A methionine on an exposed strand anchors one side of this site, offering a binder both a hydrophobic side chain and a backbone to hydrogen-bond with. It belongs to the target, a DUF3783 domain-containing protein from Amedibacterium intestinale, and the binder is a 125-residue nanobody.

Target sequence: MKHVLIYLGDETHKKEILEKICSELNLPHTFLDDEALNQSIGYLFQINGYHKKSSKESYHMSQDLMIFKEVEDEDILKLNNAIKENGIVMERKAMLTIHNQKWSLKDLLSEIIEEHAYFKNREELKEYLIQASHFKKDAYPFLIWKAFETSYQKAYITYTEEKDPDKLAKNLEDFKKILSNMKK

Starting nanobody: QVQLVESGGGSVQAGGSLRLSCVASGDISSIYAMGWFRQAPGKEREGVAALITFLGVKYYADSVKGRFTVSLDNAKNTVYLQMNSLKPEDTALYYCAASLFGLGPLLEPEDYDYWGQGTQVTVSA

Folding the sequences together gives this model.
Amino acid sequence: MKHVLIYLGDETHKKEILEKICSELNLPHTFLDDEALNQSIGYLFQINGYHKKSSKESYHMSQDLMIFKEVEDEDILKLNNAIKENGIVMERKAMLTIHNQKWSLKDLLSEIIEEHAYFKNREELKEYLIQASHFKKDAYPFLIWKAFETSYQKAYITYTEEKDPDKLAKNLEDFKKILSNMKK
Amino acid sequence: QVQLVESGGGSVQAGGSLRLSCVASGDISSIYAMGWFRQAPGKEREGVAALITFLGVKYYADSVKGRFTVSLDNAKNTVYLQMNSLKPEDTALYYCAASLFGLGPLLEPEDYDYWGQGTQVTVSA
């Protein structure tokens, strides 16, 4: 049966609006609290073979997430439009998969946050590389240009080859520092 | 080792719809992401849509957002590309791809380890 799980984190002000939207679209849904962070996605969807885990640890995460089980693409598009029309943003959405149903809500949300950060940093690096490709050698002192040239090559290699999220983020920041020296 | 077989290609008039299928076999438990790519004659292969099957997250090229949808049927080990509101510029050979890499497979061909042979989509004006 179709169902939507909604964890709001610090975005609890969205609850009333999302309740209205899901009800108007006939989308069965559940708002999750922080206790759900310890539970597998499979348990939260009440899938056979998944059981409630006991835990004494208490967690809170600030980011929101919507998870869809057996929700048609047409209904997801209607939901996205209604969310936008009501002036709210729900950036993190995932469908239930055979892989993620085994994960705790905490671990799944953490991995989605990390994946989005890697993607965002890689796109930002690409934008800076494009901007930097227009710099002219004769507009800068020799030593500044040589430092830039070295950093540009490293940034380009990072964009094309670096798979480690932490190294990508560091190399992006290093490149931005060099680019700040290219102004004036 | 992963094998990918695409199907569902064909000819359709502008404004029409097609649904592509990609059946995965072999060591599919290690697949992190599935992607759809396309290559028009004389052009470079470009990413169309990706599903991070490990996380359940989807990505789309700007040119197809709102028109194309990627989805997964776990029981059939099949990834679909639903293509609506088709345009002549969507004409291309469409490829399914799979990645075993653990983070950030995007709409870039170098992020993918296994490829299907492709299925032709032709959209006439």

None of these nanobodies has been made or assayed; their structures and binding effects are all computed. Numbering runs sequentially along each chain, without an antibody scheme. Each mutant is compared with the parent sequence, meaning the best design so far, and every swap is in the binder.

Is my colleague right that the T53→I mutant binds the target more poorly than the parent sequence?

Prediction: No, binding is comparable. This CDR2 residue hydrogen-bonds to target T97 through its backbone, and isoleucine keeps the bond, which may explain why the side chain matters little. The parent keeps T53.

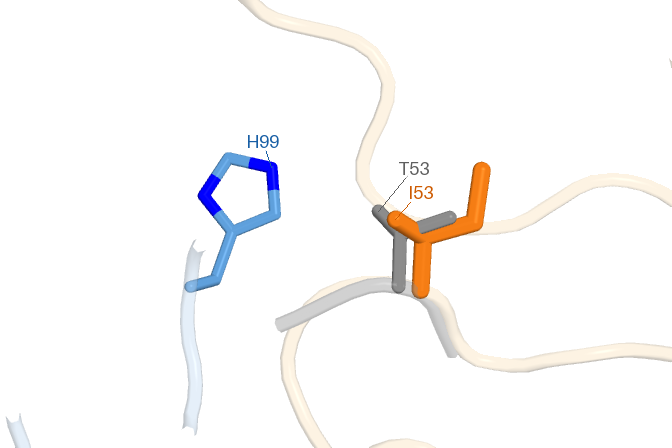
T53→I near target H99, with the old side chain in gray, the new one in orange and the target in blue. These views use one predicted model apiece and draw its polar contacts as dashes; the text counts only contacts that most of the models share.

Is binding lost with V57→I?

Prediction: Yes, it declines sharply. V57 in CDR2 rests against target I112, whereas the mutant cannot be placed reliably on the target. The extra methyl group may not fit, but there are no trustworthy contacts to confirm this. Valine stays.

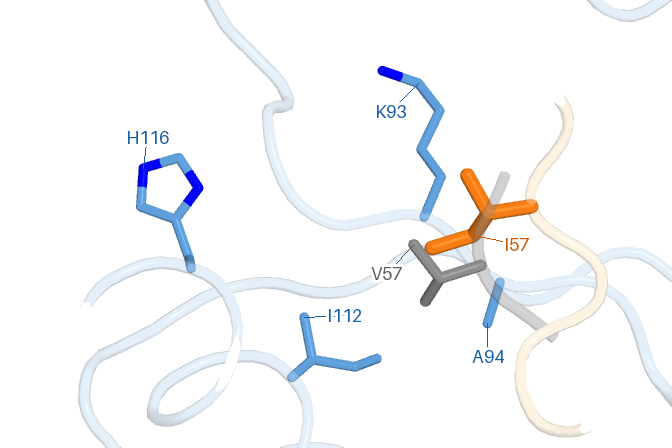
V57→I with target K93, A94, I112 and H116.

Briefly: L55→F + G56→A and binding?

Prediction: The pair impairs it. In the parent's CDR2, L55 lies against target E111 and E115 and makes a backbone hydrogen bond to N100, while G56 pairs its backbone with that of target M95. The mutant's binding position is uncertain. Added bulk or the loss of glycine's flexibility could be responsible, and neither swap is kept.

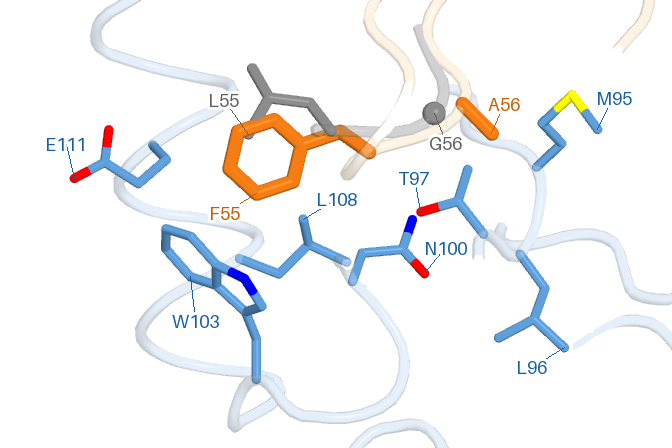
L55→F + G56→A, laid onto the parent's pose, with target M95, N100, W103 and E111.

Does K58→M strengthen or weaken the complex?

Prediction: It strengthens it greatly. The CDR2 lysine only grazes target D73 and M95, but methionine settles against the target's strand residues F68, K93, A94 and M95. A flexible, uncharged side chain probably suits this largely nonpolar patch. The binder's framework also engages, with G66 making a backbone hydrogen bond to target N81, T69 meeting target I76 and Q82 meeting target D73. This mutant becomes the parent sequence.

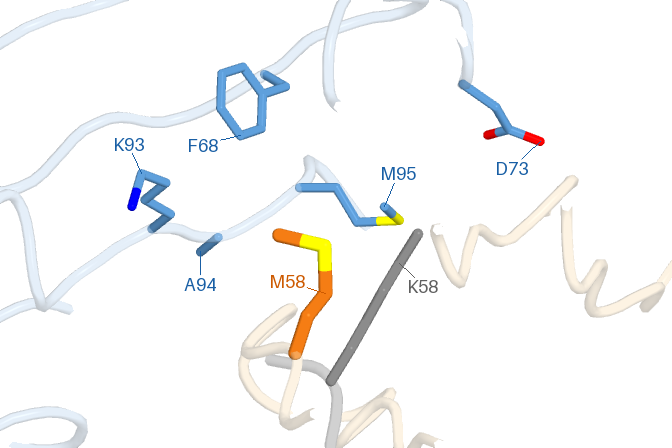
K58→M with target F68, D73, K93, A94 and M95.

Would E110→R hurt the binder's grip?

Prediction: No, binding should hold steady. The CDR3 glutamate has no lasting contact, while arginine reaches target T160. Elsewhere, binder L55 gains contact with target E111 and binder I52 loses target E115. The exchange seems to net little, and the swap is not kept.

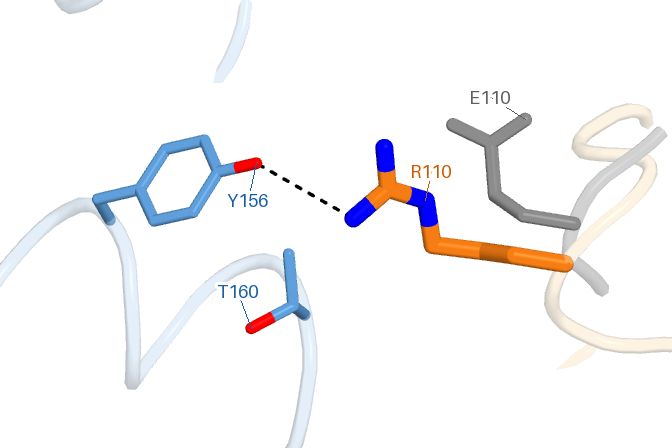
E110→R with target Y156 and T160.

Is it true that S29→Q + P105→R would leave binding unaffected?

Prediction: Yes, essentially. Position 29 in CDR1 only brushes target H99 either way. In CDR3, proline hardly reaches target E115, whereas arginine hydrogen-bonds to the backbone of target T160 and lies against the like-charged R122. Binder E108 moves its salt bridge from target K126 to R122, escaping target E123, and binder D111 loses its own bridge to R122. Gains and costs may cancel, and the parent is unchanged.

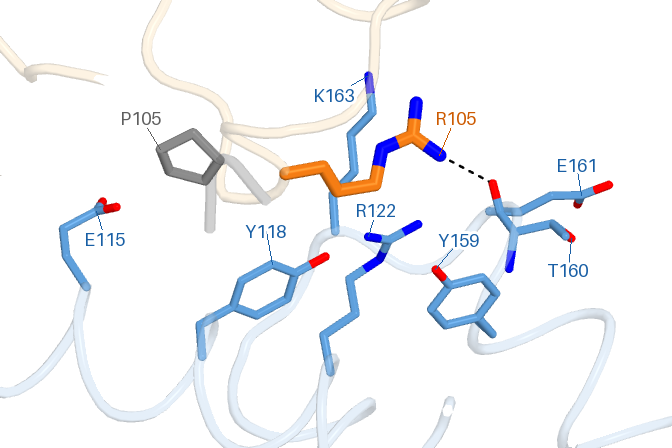
P105→R with target E115, R122 and T160.

My colleague thinks F54→K + L55→Y binds more poorly than the parent sequence. Do you agree?

Prediction: Yes, binding is weaker. F54 in CDR2 touches target H99 and W103, and lysine keeps only W103. Tyrosine at 55 retains the backbone bond to target N100 and trades E115 for W103, L108 and E111, hydrogen-bonding to the last. Binder Y32 and L103 pick up target E115. These added contacts do not explain the decline, and both swaps are dropped.

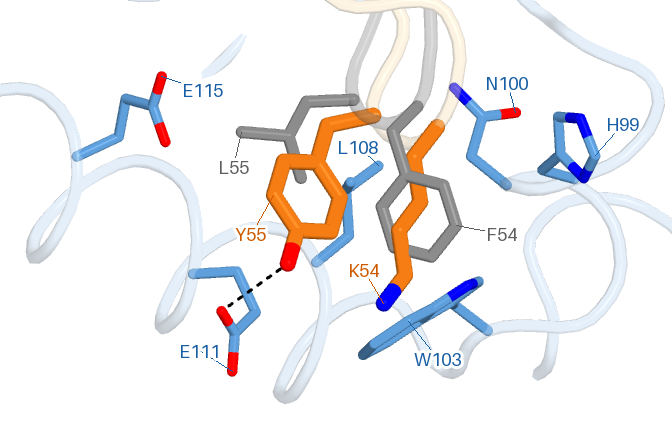
F54→K + L55→Y with target H99, N100, W103, L108 and E111.

Is binding lost with F54→L + L55→Y?

Prediction: Yes, it declines. Leucine at 54 keeps target H99 and gives up W103. Tyrosine makes the same new contacts as before while retaining target E115, and binder Y59 gains a hydrogen bond to target H116. The shared tyrosine is the natural suspect, though neither mutant isolates it. The parent stands.

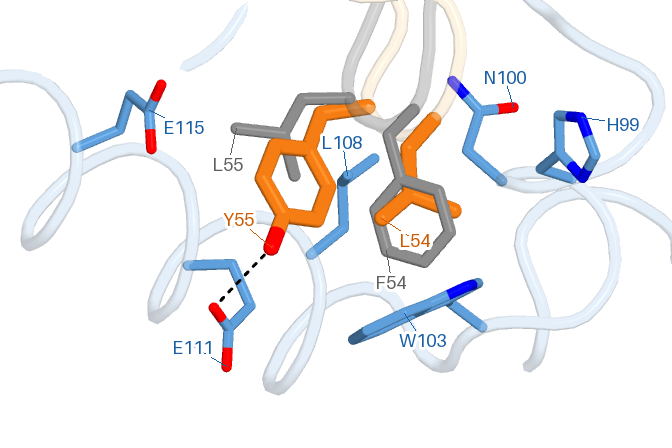
F54→L + L55→Y with target H99, W103, L108, E111 and E115.

What does L55→R do to binding?

Prediction: It impairs it. Arginine keeps the backbone bond to target N100, touches W103 and replaces leucine's packing against E115 with a salt bridge. Since the charges match, the cost may lie in fitting a larger side chain here, as with phenylalanine and tyrosine. The swap is discarded.

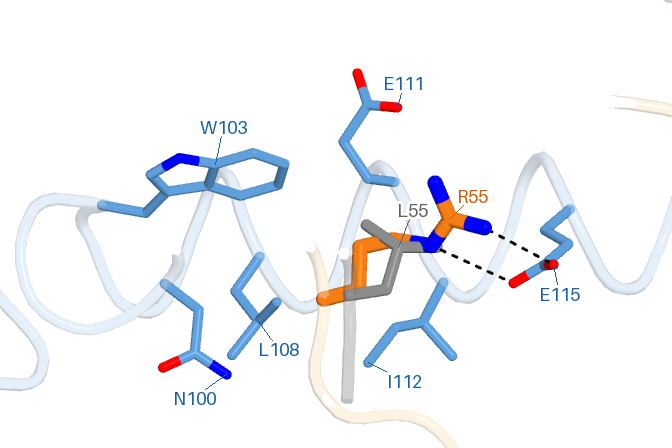
L55→R with target N100, W103 and E115.

Does Y32→D + G102→T strengthen or weaken the complex?

Prediction: It weakens it. Y32 in CDR1 skims target E115, and aspartate makes no stable contact. Position 102 in CDR3 goes from no steady contact to a light touch on that same glutamate. An acid near this acidic helix may be unwelcome, but such faint contacts settle little. Neither swap is kept.

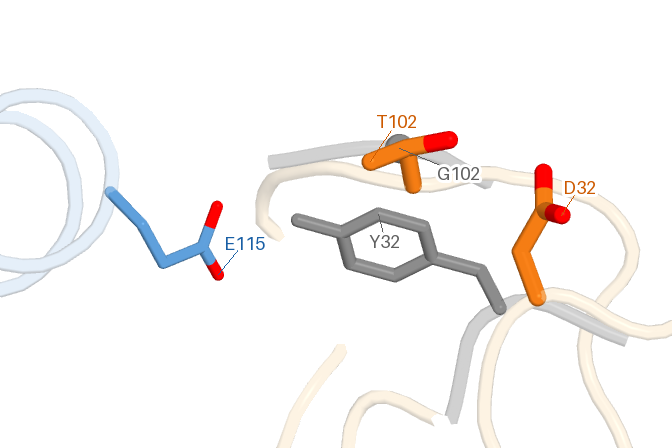
Y32→D + G102→T with target E115.

Would F54→R + V57→L hurt the binder's grip?

Prediction: No, it should hold. Arginine leaves target H99, stays against W103 and forms a salt bridge with E111. Leucine keeps target I112 and adds E115. Binder Y32 bonds to target E115 and binder L55 meets E111, but binder M58 slips off target M95. The parent is retained.

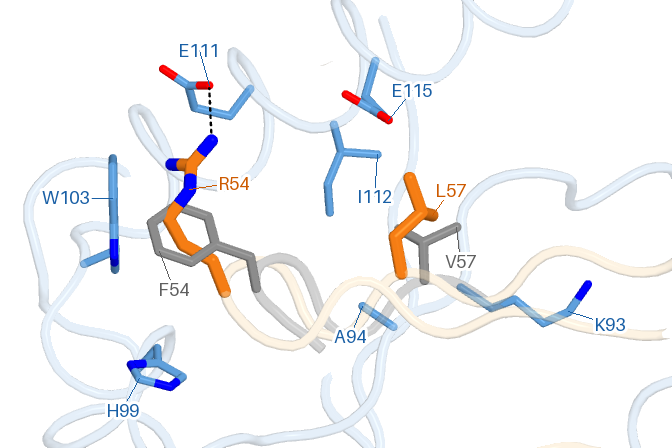
F54→R + V57→L with target H99, W103, E111, I112 and E115.

Is it true that L55→T + L103→W would leave binding unaffected?

Prediction: No, binding would rise. Threonine preserves the backbone bond to target N100 and exchanges E115 for L108, E111 and I112. In CDR3, position 103 leaves target P165, and the tryptophan lies along the helix bearing E111, E114, E115 and Y118. Binder Y32 gains a hydrogen bond to target E115, while binder M58 loses target M95. A compact residue and a broad ring may fit this helix well together, though their contributions cannot be separated. Both join M58 in the parent sequence.

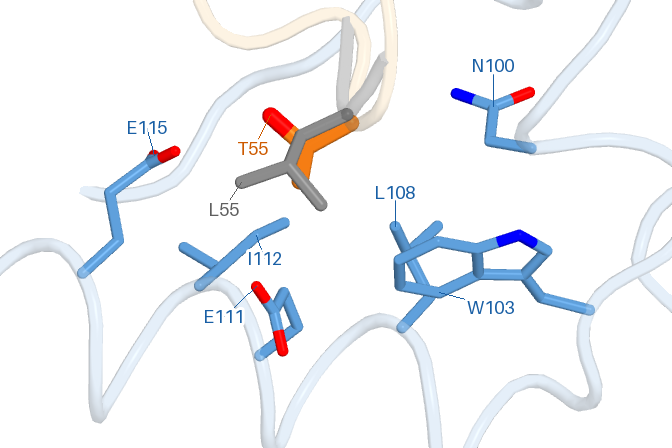
L55→T with target N100, L108, E111 and I112.

Does F54→R + E110→R bind more poorly than this new parent, as my colleague believes?

Prediction: No, binding is comparable. Position 54 trades target H99 for W103 and a salt bridge with E111. Position 110 goes from grazing target Y159 to resting on T160, and binder Q82 gains a hydrogen bond to target E74. The new contacts bring no clear benefit, so neither swap is adopted.

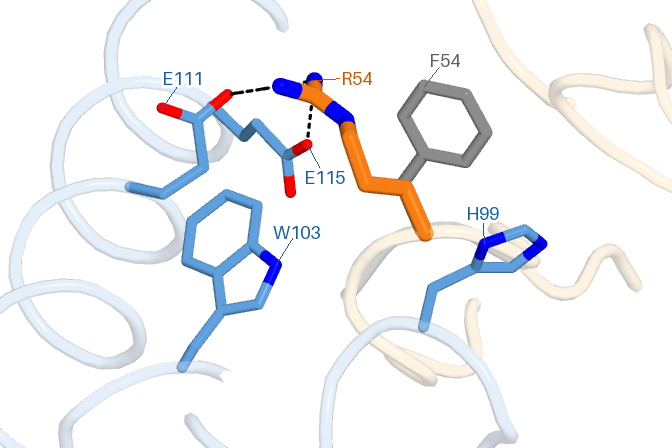
F54→R with target H99, W103, E111 and E115.

Is binding lost with F54→R + V57→L, now that the binder carries T55 and W103?

Prediction: No, it is preserved. Phenylalanine's packing against target H99 gives way to glancing contacts along that loop, and position 57 shifts from target I112 to F119. Binder M58 and Y59 gain hydrogen bonds to target K93 and E123, respectively, while binder Y32 loses its bond to target E115 and binder T69 leaves I76. The parent stays as it is.

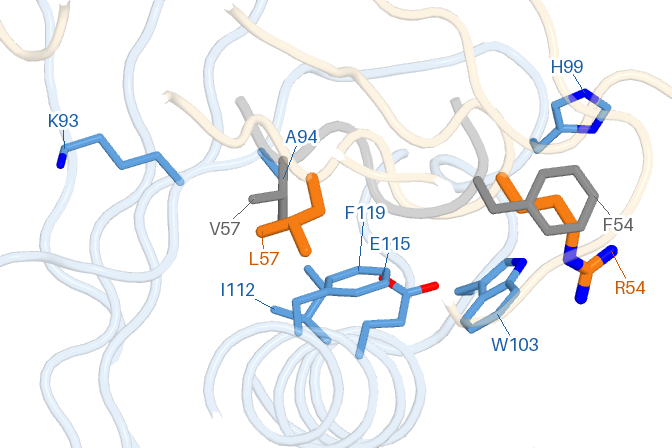
F54→R + V57→L with target K93, H99, W103, I112 and F119.

Briefly: V57→H and binding?

Prediction: It impairs it. Histidine keeps valine's contact with target I112 and adds a hydrogen bond to E115. Binder M58 also gains a backbone bond to target K93 and regains M95. The contacts alone do not account for the loss, though a polar ring may sit poorly against isoleucine. Valine remains.

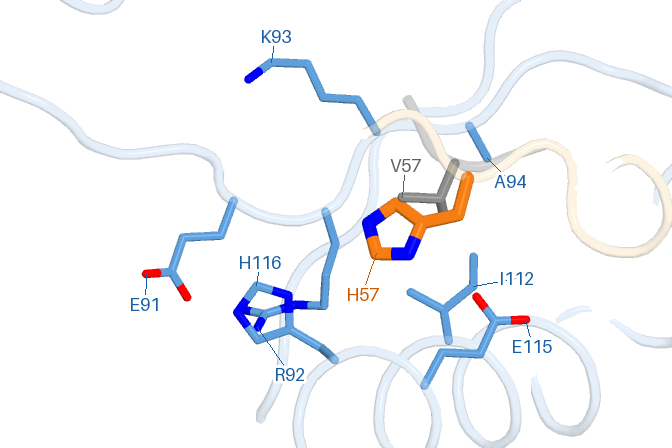
V57→H with target K93, I112 and E115.

Does F54→R alone strengthen or weaken the complex?

Prediction: It does neither. Contact with target H99 is again replaced by packing against target W103 and a salt bridge to E111, apparently an even trade. The parent keeps F54.

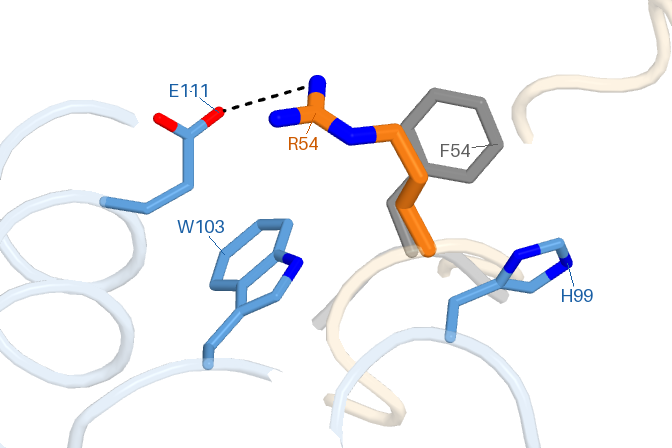
F54→R with target H99, W103 and E111.

The best design overall carries K58→M + L55→T + L103→W and is predicted to bind far better than the starting nanobody.

Final sequence: QVQLVESGGGSVQAGGSLRLSCVASGDISSIYAMGWFRQAPGKEREGVAALITFTGVMYYADSVKGRFTVSLDNAKNTVYLQMNSLKPEDTALYYCAASLFGWGPLLEPEDYDYWGQGTQVTVSA

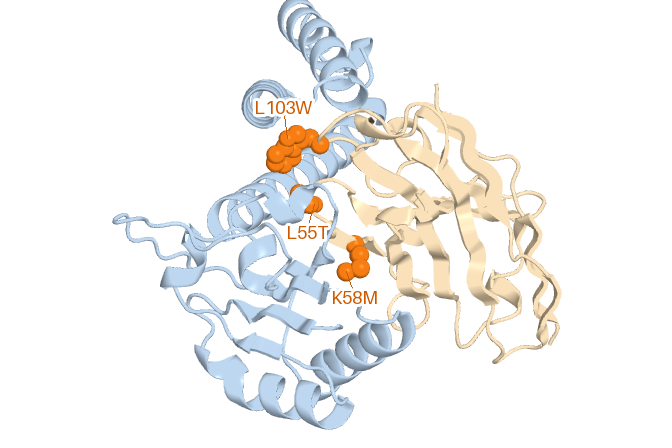
The final complex, with the target in pale blue, the binder in pale orange and the side chains changed by K58→M, L55→T and L103→W as orange spheres.

What does this target want from a binder?

The predictions favor a CDR2 that hydrogen-bonds through its backbone at 53, 55 and 56 to target T97, N100 and M95. The clearest preference is for methionine over lysine at 58, against target F68, K93 and A94. Along the target helix from L108 to F119, they favor a small threonine at 55 together with a broad tryptophan at 103, and valine at 57, where leucine is tolerated alongside R54. Framework contacts with target D73, and salt bridges from binder E108 and D111 to target K126 and R122, round out the modelled interface.

Binder positions 53, 54 and 110 allow some variation without predicted gain. The predictions argue against isoleucine or histidine at 57, side chains larger than leucine at 55, and the pairs containing G56→A or Y32→D. An extra hydrogen bond or salt bridge is not by itself a reason to expect tighter binding here.